The target was a bacterial YCII-related domain-containing protein. Its binding site ran from a helix, through a long loop, to the beginning of a strand, and the binder was an antibody Fv. All structures and binding effects described here came from computation, not from experiment.

Target sequence: MSRYRLVVLSEPTAGKEDEYNEWYDQQHLGDLVAVDGIESAQRFRRVDGLPSEAAQVAPQRYLALYEIETDNIEDVLGDLMKRAGTTAMPISEALDLANATPWVFEEIGEPRKSEPPVS

Starting design: VH: EVQLQQSGPELVKPGASVKISCKASGYTFTNTAINWVKQSHGKNLEWIGLIFPYDGKTRYNQKFKGKATLTVDKSSRTAYMELLSLTSEDSAVYYCARGIFLVGLFDVWGAGTTVTVSS VL: DIQMTQTTSSLSASLGDRVTISCRASQDEDLAVHWYQQKPDGTVNLLIFYSSKKHSGVPSRFSGSGSGTDYSLTISNLEQEDIATYFCQQGDWDYVTFGGGTKLEIK

Predicted starting complex, target first:
Amino acid sequence: MSRYRLVVLSEPTAGKEDEYNEWYDQQHLGDLVAVDGIESAQRFRRVDGLPSEAAQVAPQRYLALYEIETDNIEDVLGDLMKRAGTTAMPISEALDLANATPWVFEEIGEPRKSEPPVS
Amino acid sequence: EVQLQQSGPELVKPGASVKISCKASGYTFTNTAINWVKQSHGKNLEWIGLIFPYDGKTRYNQKFKGKATLTVDKSSRTAYMELLSLTSEDSAVYYCARGIFLVGLFDVWGAGTTVTVSS
Amino acid sequence: DIQMTQTTSSLSASLGDRVTISCRASQDEDLAVHWYQQKPDGTVNLLIFYSSKKHSGVPSRFSGSGSGTDYSLTISNLEQEDIATYFCQQGDWDYVTFGGGTKLEIK
């Protein structure tokens, strides 16, 4: 089995941010992890107000990261495509679908963790 | 502006092959699949298959395996479809269309290429 | 394989009418159904995606609905520019199917 990340940057439809967050948190993440091979889902919000020297600003305000473990990434993504827009995975009008940008990355090593401080 | 520009009409003999083109502009060519669709008798639409321009991977409708071959040239941002062993049943209008990654819909279509197989 | 059937191949209506175009799936599965408009010159445009969501720039008189085996496209207050053939579609990476199309004419 190989491990992957599905990385989705997305934006709420103008004026529907509360509806977007409610749908994402209450419905969408659960529908995603129901896909065989998607092991976990977590959402993040863009940090605003950083100096431009410190970070580039993503065009979308929200990120969702999905952990995938599978022998065939195309089967997982194909299953996701079949479910999207159906009752198994409703897509809210509060999601600006044209402004959603998904990427898929393969894991190429073990996580490196910081060492505990020496006392 | 996203555009798909298809090659002009083709008149071909039975038993020959034909290769038609679909040149993309106005977006990052490698980010989306190019789909091909056959329209028979000005009416019925049939999906032929798709190609991912990044790596050239293809998926075919089983009906068109052995009939159609899909390729891309990334440097010219052009997708191609070759039709083999032509018969009068292959006379149709052929469309290319952009499929949004992980969304099973076609948001931009070419103008179509008419292929006429003379009997 | 899921087949999409549009039993009405041709439909005439008057300006200002409400028109409903039907699309039936061969299996009772909840589908993501999309609708396309093909103008007489052959130009194809996406109208409705995910069964009920309007694509950017689509007039408010167009709407989509359905679940299970039955899906529909509704045009309220029919206009001259709506002369076209309308196709439903479903599918994924491995298999895409279209309905047979419904040609709409204004009488």

Binder residues carry the prefix H: (heavy chain) or L: (light chain), and unprefixed residues belong to the target. Numbering is sequential along each chain.

In the starting model, H:Lys57 and H:Arg59 formed salt bridges with Glu74 on the target helix. L:Trp93 lay along that helix, and L:Asp92 paired with Lys82. The loop was held by L:Asp30, hydrogen-bonded to Thr87, and by L:Tyr50, resting on Ala84, Gly85 and Ile91. Further along, L:Lys53 met Glu93 and L:Phe49 met Leu97, while H:Phe101 and H:Leu102 of CDR-H3 reached Pro102.

Introduced into the starting design, H:T28N/H:N31Q/L:K53R left predicted binding essentially unaltered. In CDR-L2, L:Arg53 kept the lysine's contact with Glu93 and added a hydrogen bond to the Ser92 backbone. In CDR-H1, position 28 stayed clear of the target and H:Gln31 only grazed Trp103. H:Leu102 lost its packing against Met81, which may have offset the new bond. The mutations were not kept.

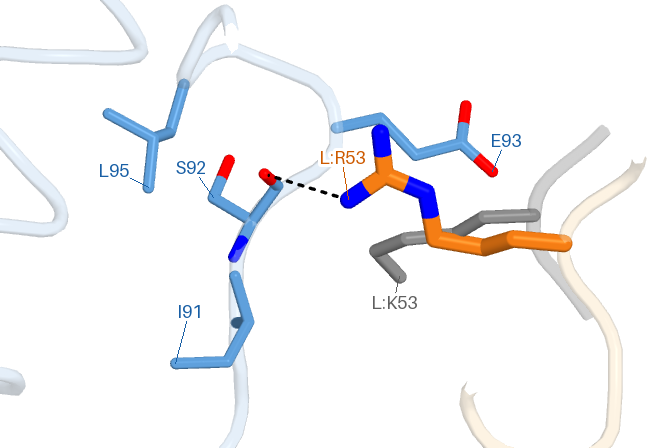
L:K53R beside Ile91, Ser92 and Glu93, with the old side chain in gray, the new one in orange and target residues in blue. The close-ups each come from a single predicted structure, whose polar contacts are dashed; only those that persist from model to model count as bonds in the text.

Variant H:F101Y/L:D30E/L:Y50K gave a large loss of predicted affinity. No reliable complex was obtained, so only the former contacts could guide interpretation. The mutations put a hydroxyl on the ring facing Pro102, lengthened the acid bonded to Thr87, and replaced the ring covering Ala84, Gly85 and Ile91 with a flexible cation. Any of these could have been responsible.

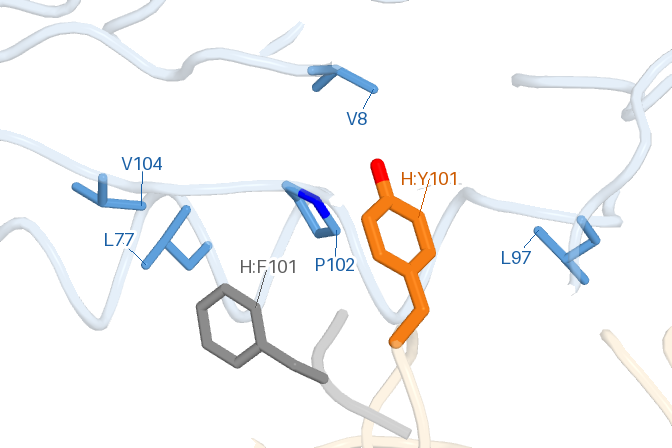
H:F101Y laid onto the earlier design's pose, near Leu77, Leu97, Pro102 and Val104.

When L:F49I/L:Y50K/L:K53G was assessed, it was predicted to bind far less strongly than the working design, and it could not be placed on the target with confidence. The original side chains had together covered Ala84, Gly85, Ile91, Glu93 and Leu97. Removing two rings and the entire side chain at position 53 probably left this loop with little to rest against.

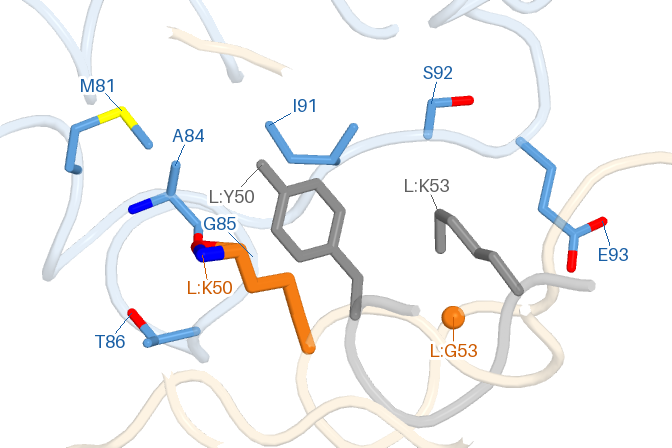
L:Y50K and L:K53G near Ala84, Gly85, Ile91, Ser92 and Glu93.

Taken alone, H:K57L was expected to bind about as tightly as the working design. The CDR-H2 lysine had formed a salt bridge with Glu74, whereas leucine made no persistent contact. That ion pair apparently contributed little, as is common where water competes for the charges. The starting sequence remained the working design.

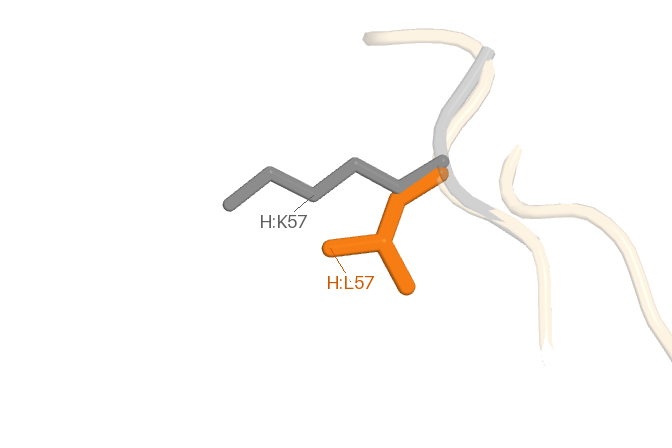
H:K57L with the old binder laid onto the new pose and no target residue near enough to be drawn.

Swapping in H:A33D/H:V103Q/L:D92T strengthened predicted binding. In CDR-L3, L:Thr92 gave up the aspartate's salt bridge with Lys82 and packed against Met81, a neighbor suited to its methyl group. H:Gln103 brushed Met81 and Ala84, where valine had brushed only Met81, and position 33 made no lasting contact in either form. L:Asp30 gained packing on Thr86, while H:Leu102 lost Pro102. The benefit could not be assigned to one mutation, and all three entered the working design.

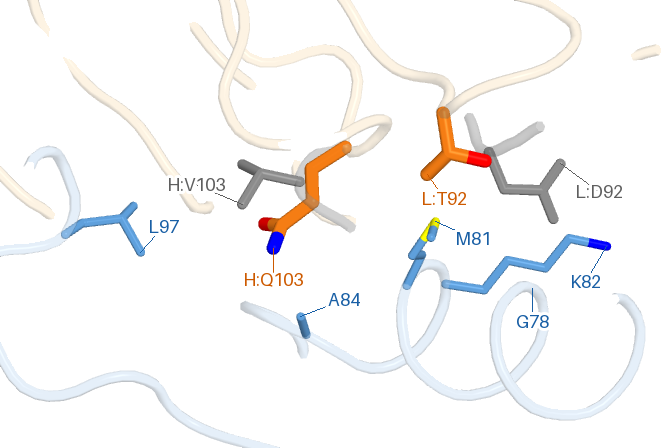
L:D92T and H:V103Q near Met81, Lys82, Ala84 and Leu97.

Variant L:K53R, now tested by itself, produced a gain in predicted affinity and was carried forward. Arginine still lay against Glu93 but also hydrogen-bonded to the backbone of Ile91 and Ser92, and H:Phe101 gained contacts with Leu97 and Ala100. The guanidinium group, with several donors in one plane, probably suited this stretch of backbone better than lysine's single amino group. Its earlier appearance in a neutral variant suggested that the benefit depended on background or had been masked by the accompanying mutations.

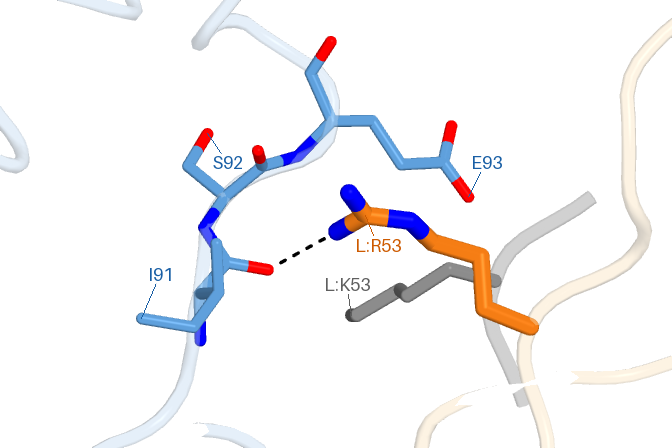
L:K53R beside Ile91, Ser92 and Glu93.

Assessed against this working design, L:W93Y was predicted to bind less strongly. Tryptophan had spanned Glu74, Gly78 and Met81 along one face of the helix, whereas tyrosine reached only Gly78 and Met81. A new contact between L:Thr92 and Lys82 did not compensate. A glycine leaves a flat opening on a helix, and the broader indole probably covered this surface better. Tryptophan was retained.

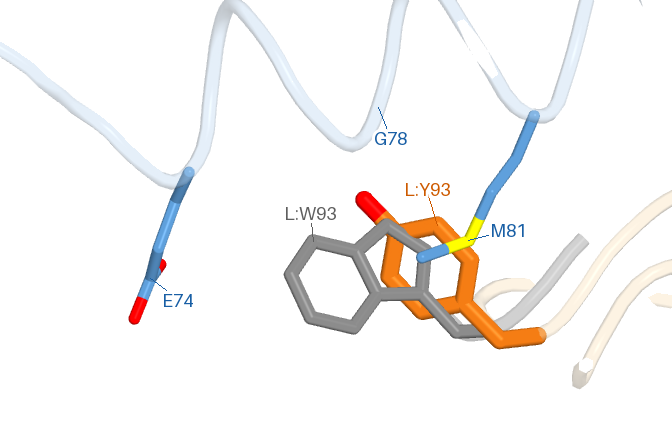
L:W93Y against Glu74, Gly78 and Met81.

The H:N31Q/H:I100R/L:L31R variant was expected to bind less tightly than the working design. H:Arg100 exchanged isoleucine's packing on Leu97 for packing and a backbone hydrogen bond at Ala98, and the faint contact of H:31 moved from Thr101 to Trp103. In CDR-L1, where leucine had skimmed Thr86, L:Arg31 brought a positive charge up against Lys82. H:Leu102 and L:Phe49 gained packing, but H:Phe101 lost Leu97 and Ala100, and L:Arg53 lost its bond to Ile91. Repulsion from Lys82 was a plausible cause, and the variant was set aside.

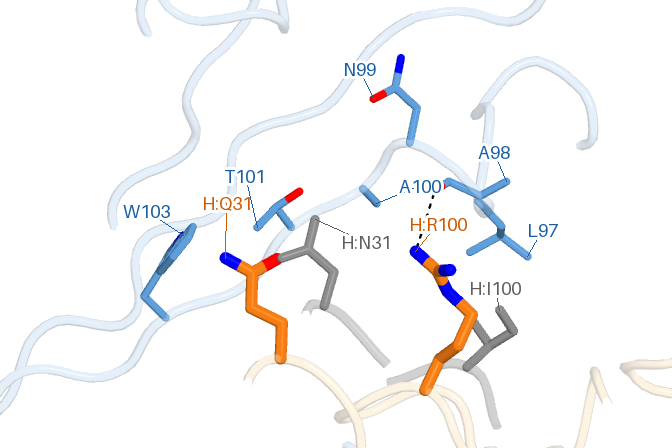
H:I100R and H:N31Q near Leu97, Ala98, Thr101 and Trp103.

Placed in the working design, H:I100S/H:F101Y/L:Y50D severely impaired predicted binding and left no dependable binding mode. All three original residues had packed against Leu97, with H:Phe101 also covering Ala100 through Pro102 and L:Tyr50 covering Gly85 and Ile91. Each replacement was more polar, which probably suited this largely nonpolar surface poorly.

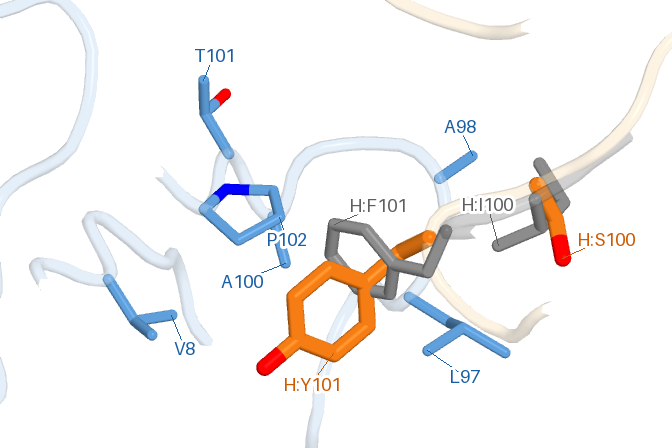
H:F101Y and H:I100S laid onto the earlier design's pose, near Leu97, Ala100, Thr101 and Pro102.

Variant H:L105F/L:E29D brought a predicted affinity gain and became the working design. In CDR-H3, H:Phe105 packed on Leu97, which leucine had only just reached. The neighboring contacts shifted: H:Ile100 left Leu97, H:Phe101 traded Leu97 and Ala100 for Val104, and H:Leu102 gained Leu77 and Pro102. Neither acid at L:29 contacted the target steadily. The larger hydrophobic side chain was therefore the likelier contributor, although it was not tested separately.

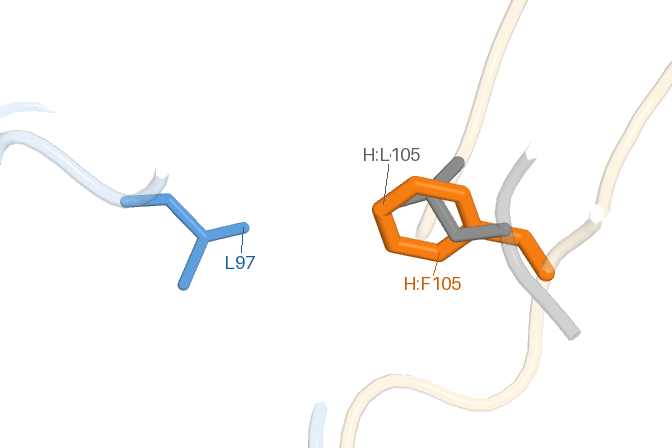
H:L105F beside Leu97.

On evaluation, H:N31Q/H:I100R/L:G91S was predicted to bind more strongly than the working design, and it was adopted. H:Arg100 again packed on Ala98 and bonded to its backbone, this time replacing an isoleucine that had no steady contact. H:Gln31 lightly touched Thr101 and Trp103, as L:Ser91 did Met81. L:Asp29 formed a salt bridge with Lys82, and L:Trp93 gained packing and a hydrogen bond at Glu74. Meanwhile H:Arg59 lost its salt bridge, and H:Leu102 lost Met81 and Pro102.

The same two heavy-chain mutations had fared worse alongside L:L31R. The contrast was consistent with Lys82 preferring an acidic neighbor to a basic one, although L:G91S and the altered background could also have accounted for it.

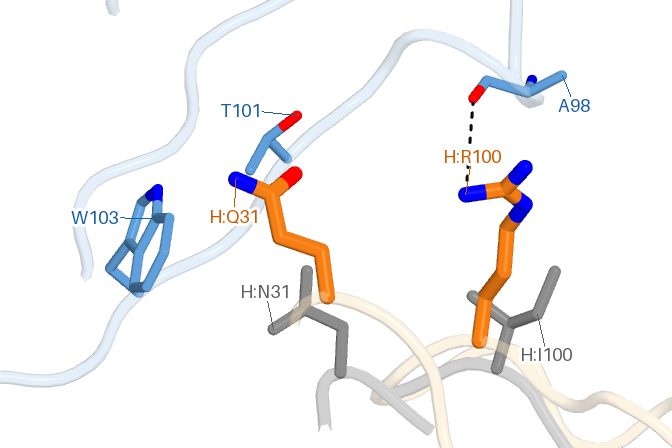
H:N31Q and H:I100R near Ala98, Thr101 and Trp103.

The H:F101G/L:L31M variant was expected to bind far less tightly than the working design. Glycine removed the ring that had packed on Pro102 and Val104, leaving only a marginal contact with Met81. L:Met31 skimmed Thr86 just as leucine had. An unfavorable approach between L:Asp94 and Glu74 disappeared without rescuing the variant. The loss most likely arose from uncovering the hydrophobic patch, perhaps compounded by a more flexible CDR-H3.

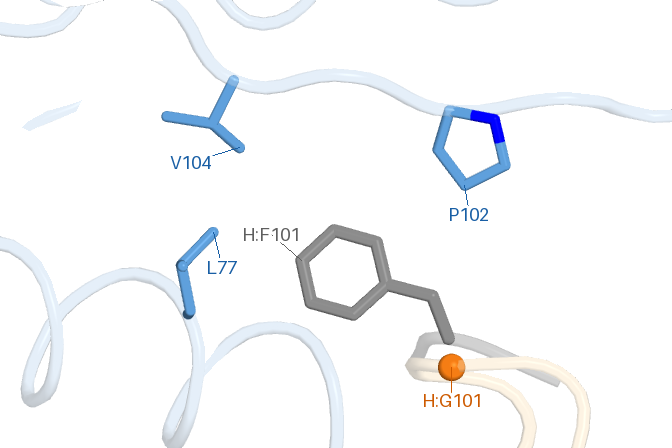
H:F101G near Leu77, Pro102 and Val104.

Substituted into the working design, L:D30T/L:R53K/L:T92S sharply weakened predicted binding. L:Thr30 packed on Thr86 but lacked the aspartate's hydrogen bond to Thr87. L:Lys53 preserved both the bond to the Ile91 backbone and the salt bridge with Glu93, and L:Ser92 grazed Met81 as threonine had. The missing Thr87 bond was the clearest change, and the return to lysine may have added to it, but the contacts did not fully explain so large a drop.

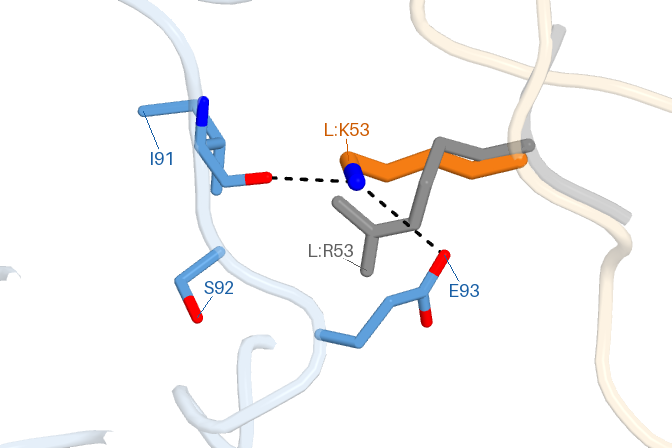
L:R53K beside Ile91, Ser92 and Glu93.

Variant L:A32D/L:Y50D showed a large predicted affinity loss, with no trustworthy model of the complex. L:Ala32 had sat at the edge of Ala84 and Thr86, and L:Tyr50 had covered Ala84, Gly85, Ile91 and Leu97. Two carboxylates here would probably have had to shed water without finding a charged partner, in addition to forfeiting the ring's packing.

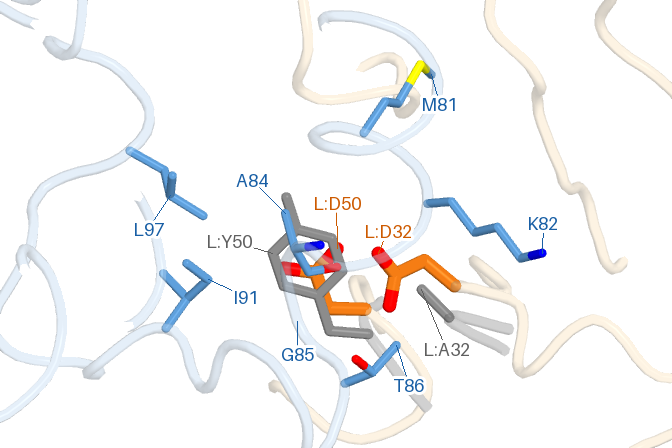
L:Y50D and L:A32D near Ala84, Gly85, Thr86, Ile91 and Leu97.

When H:F101G/L:Y50L/L:T92H was assessed, it was predicted to bind much less strongly than the working design, and its position on the target was uncertain. It removed the rings over Pro102 and Val104 and over the Ala84–Gly85 segment, and introduced a bulkier residue beside Met81. Because H:F101G had already appeared in a heavily weakened variant, this result could not show whether leucine was an adequate substitute for L:Tyr50.

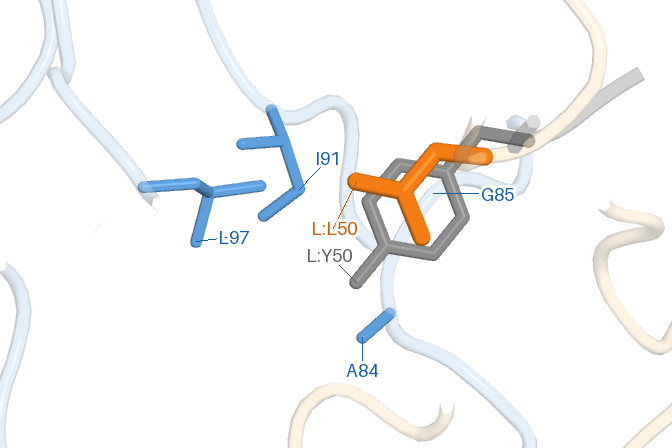
L:Y50L near Ala84, Gly85, Ile91 and Leu97.

The H:L102A/H:G104L/L:L31R variant was expected to bind far less tightly than the working design and yielded no convincing complex. Alanine shortened the side chain that had packed on Leu77, leucine added bulk where H:Gly104 had approached Met81, and arginine reintroduced the charge previously seen near Lys82. Lost packing, crowding and repulsion were all possible but could not be separated.

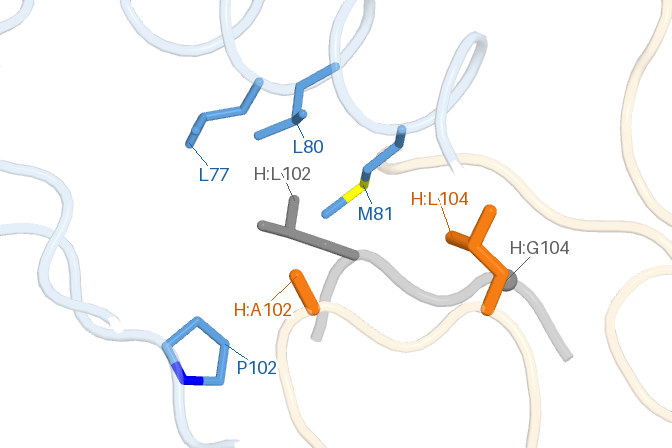
H:L102A and H:G104L near Leu77, Leu80, Met81 and Pro102.

The best design overall combined H:N31Q/H:A33D/H:I100R/H:V103Q/H:L105F with L:E29D/L:K53R/L:G91S/L:D92T. It had a confidently modelled interface and was predicted to bind far better than the starting design.

Final design: VH: EVQLQQSGPELVKPGASVKISCKASGYTFTQTDINWVKQSHGKNLEWIGLIFPYDGKTRYNQKFKGKATLTVDKSSRTAYMELLSLTSEDSAVYYCARGRFLQGFFDVWGAGTTVTVSS VL: DIQMTQTTSSLSASLGDRVTISCRASQDDDLAVHWYQQKPDGTVNLLIFYSSRKHSGVPSRFSGSGSGTDYSLTISNLEQEDIATYFCQQSTWDYVTFGGGTKLEIK

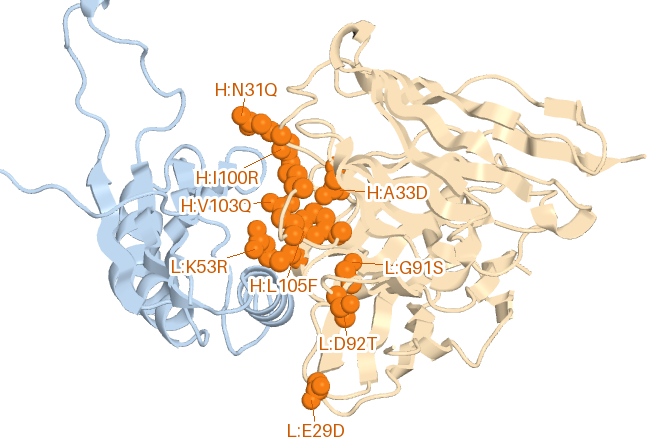
The whole final complex, with the target in pale blue, the binder in pale orange and side chains that differ from the start as orange spheres.

For this target, the predictions favored broad aromatic side chains over the nonpolar patches: L:Trp93 along the helix around Gly78, L:Tyr50 over Ala84, Gly85 and Ile91, and H:Phe101 on Pro102 and Val104. H:Phe105 and L:Phe49 enclosed Leu97, and H:Leu102 covered Leu77. Every variant that replaced L:Tyr50 or H:Phe101 was predicted to bind far worse, although neither residue was changed alone.

Among polar groups, the predictions favored arginine at L:53 for the Ile91–Glu93 stretch and, with less direct support, arginine at H:100 for the Ala98 backbone. Aspartates at L:30 and L:29 suited Thr87 and Lys82. By contrast, the starting salt bridges from H:Lys57, H:Arg59 and L:Asp92 appeared dispensable. The predictions argued against shrinking or removing the aromatic side chains, placing charges against the nonpolar part of the loop, bringing a cation close to Lys82, and giving up the hydrogen bond to Thr87.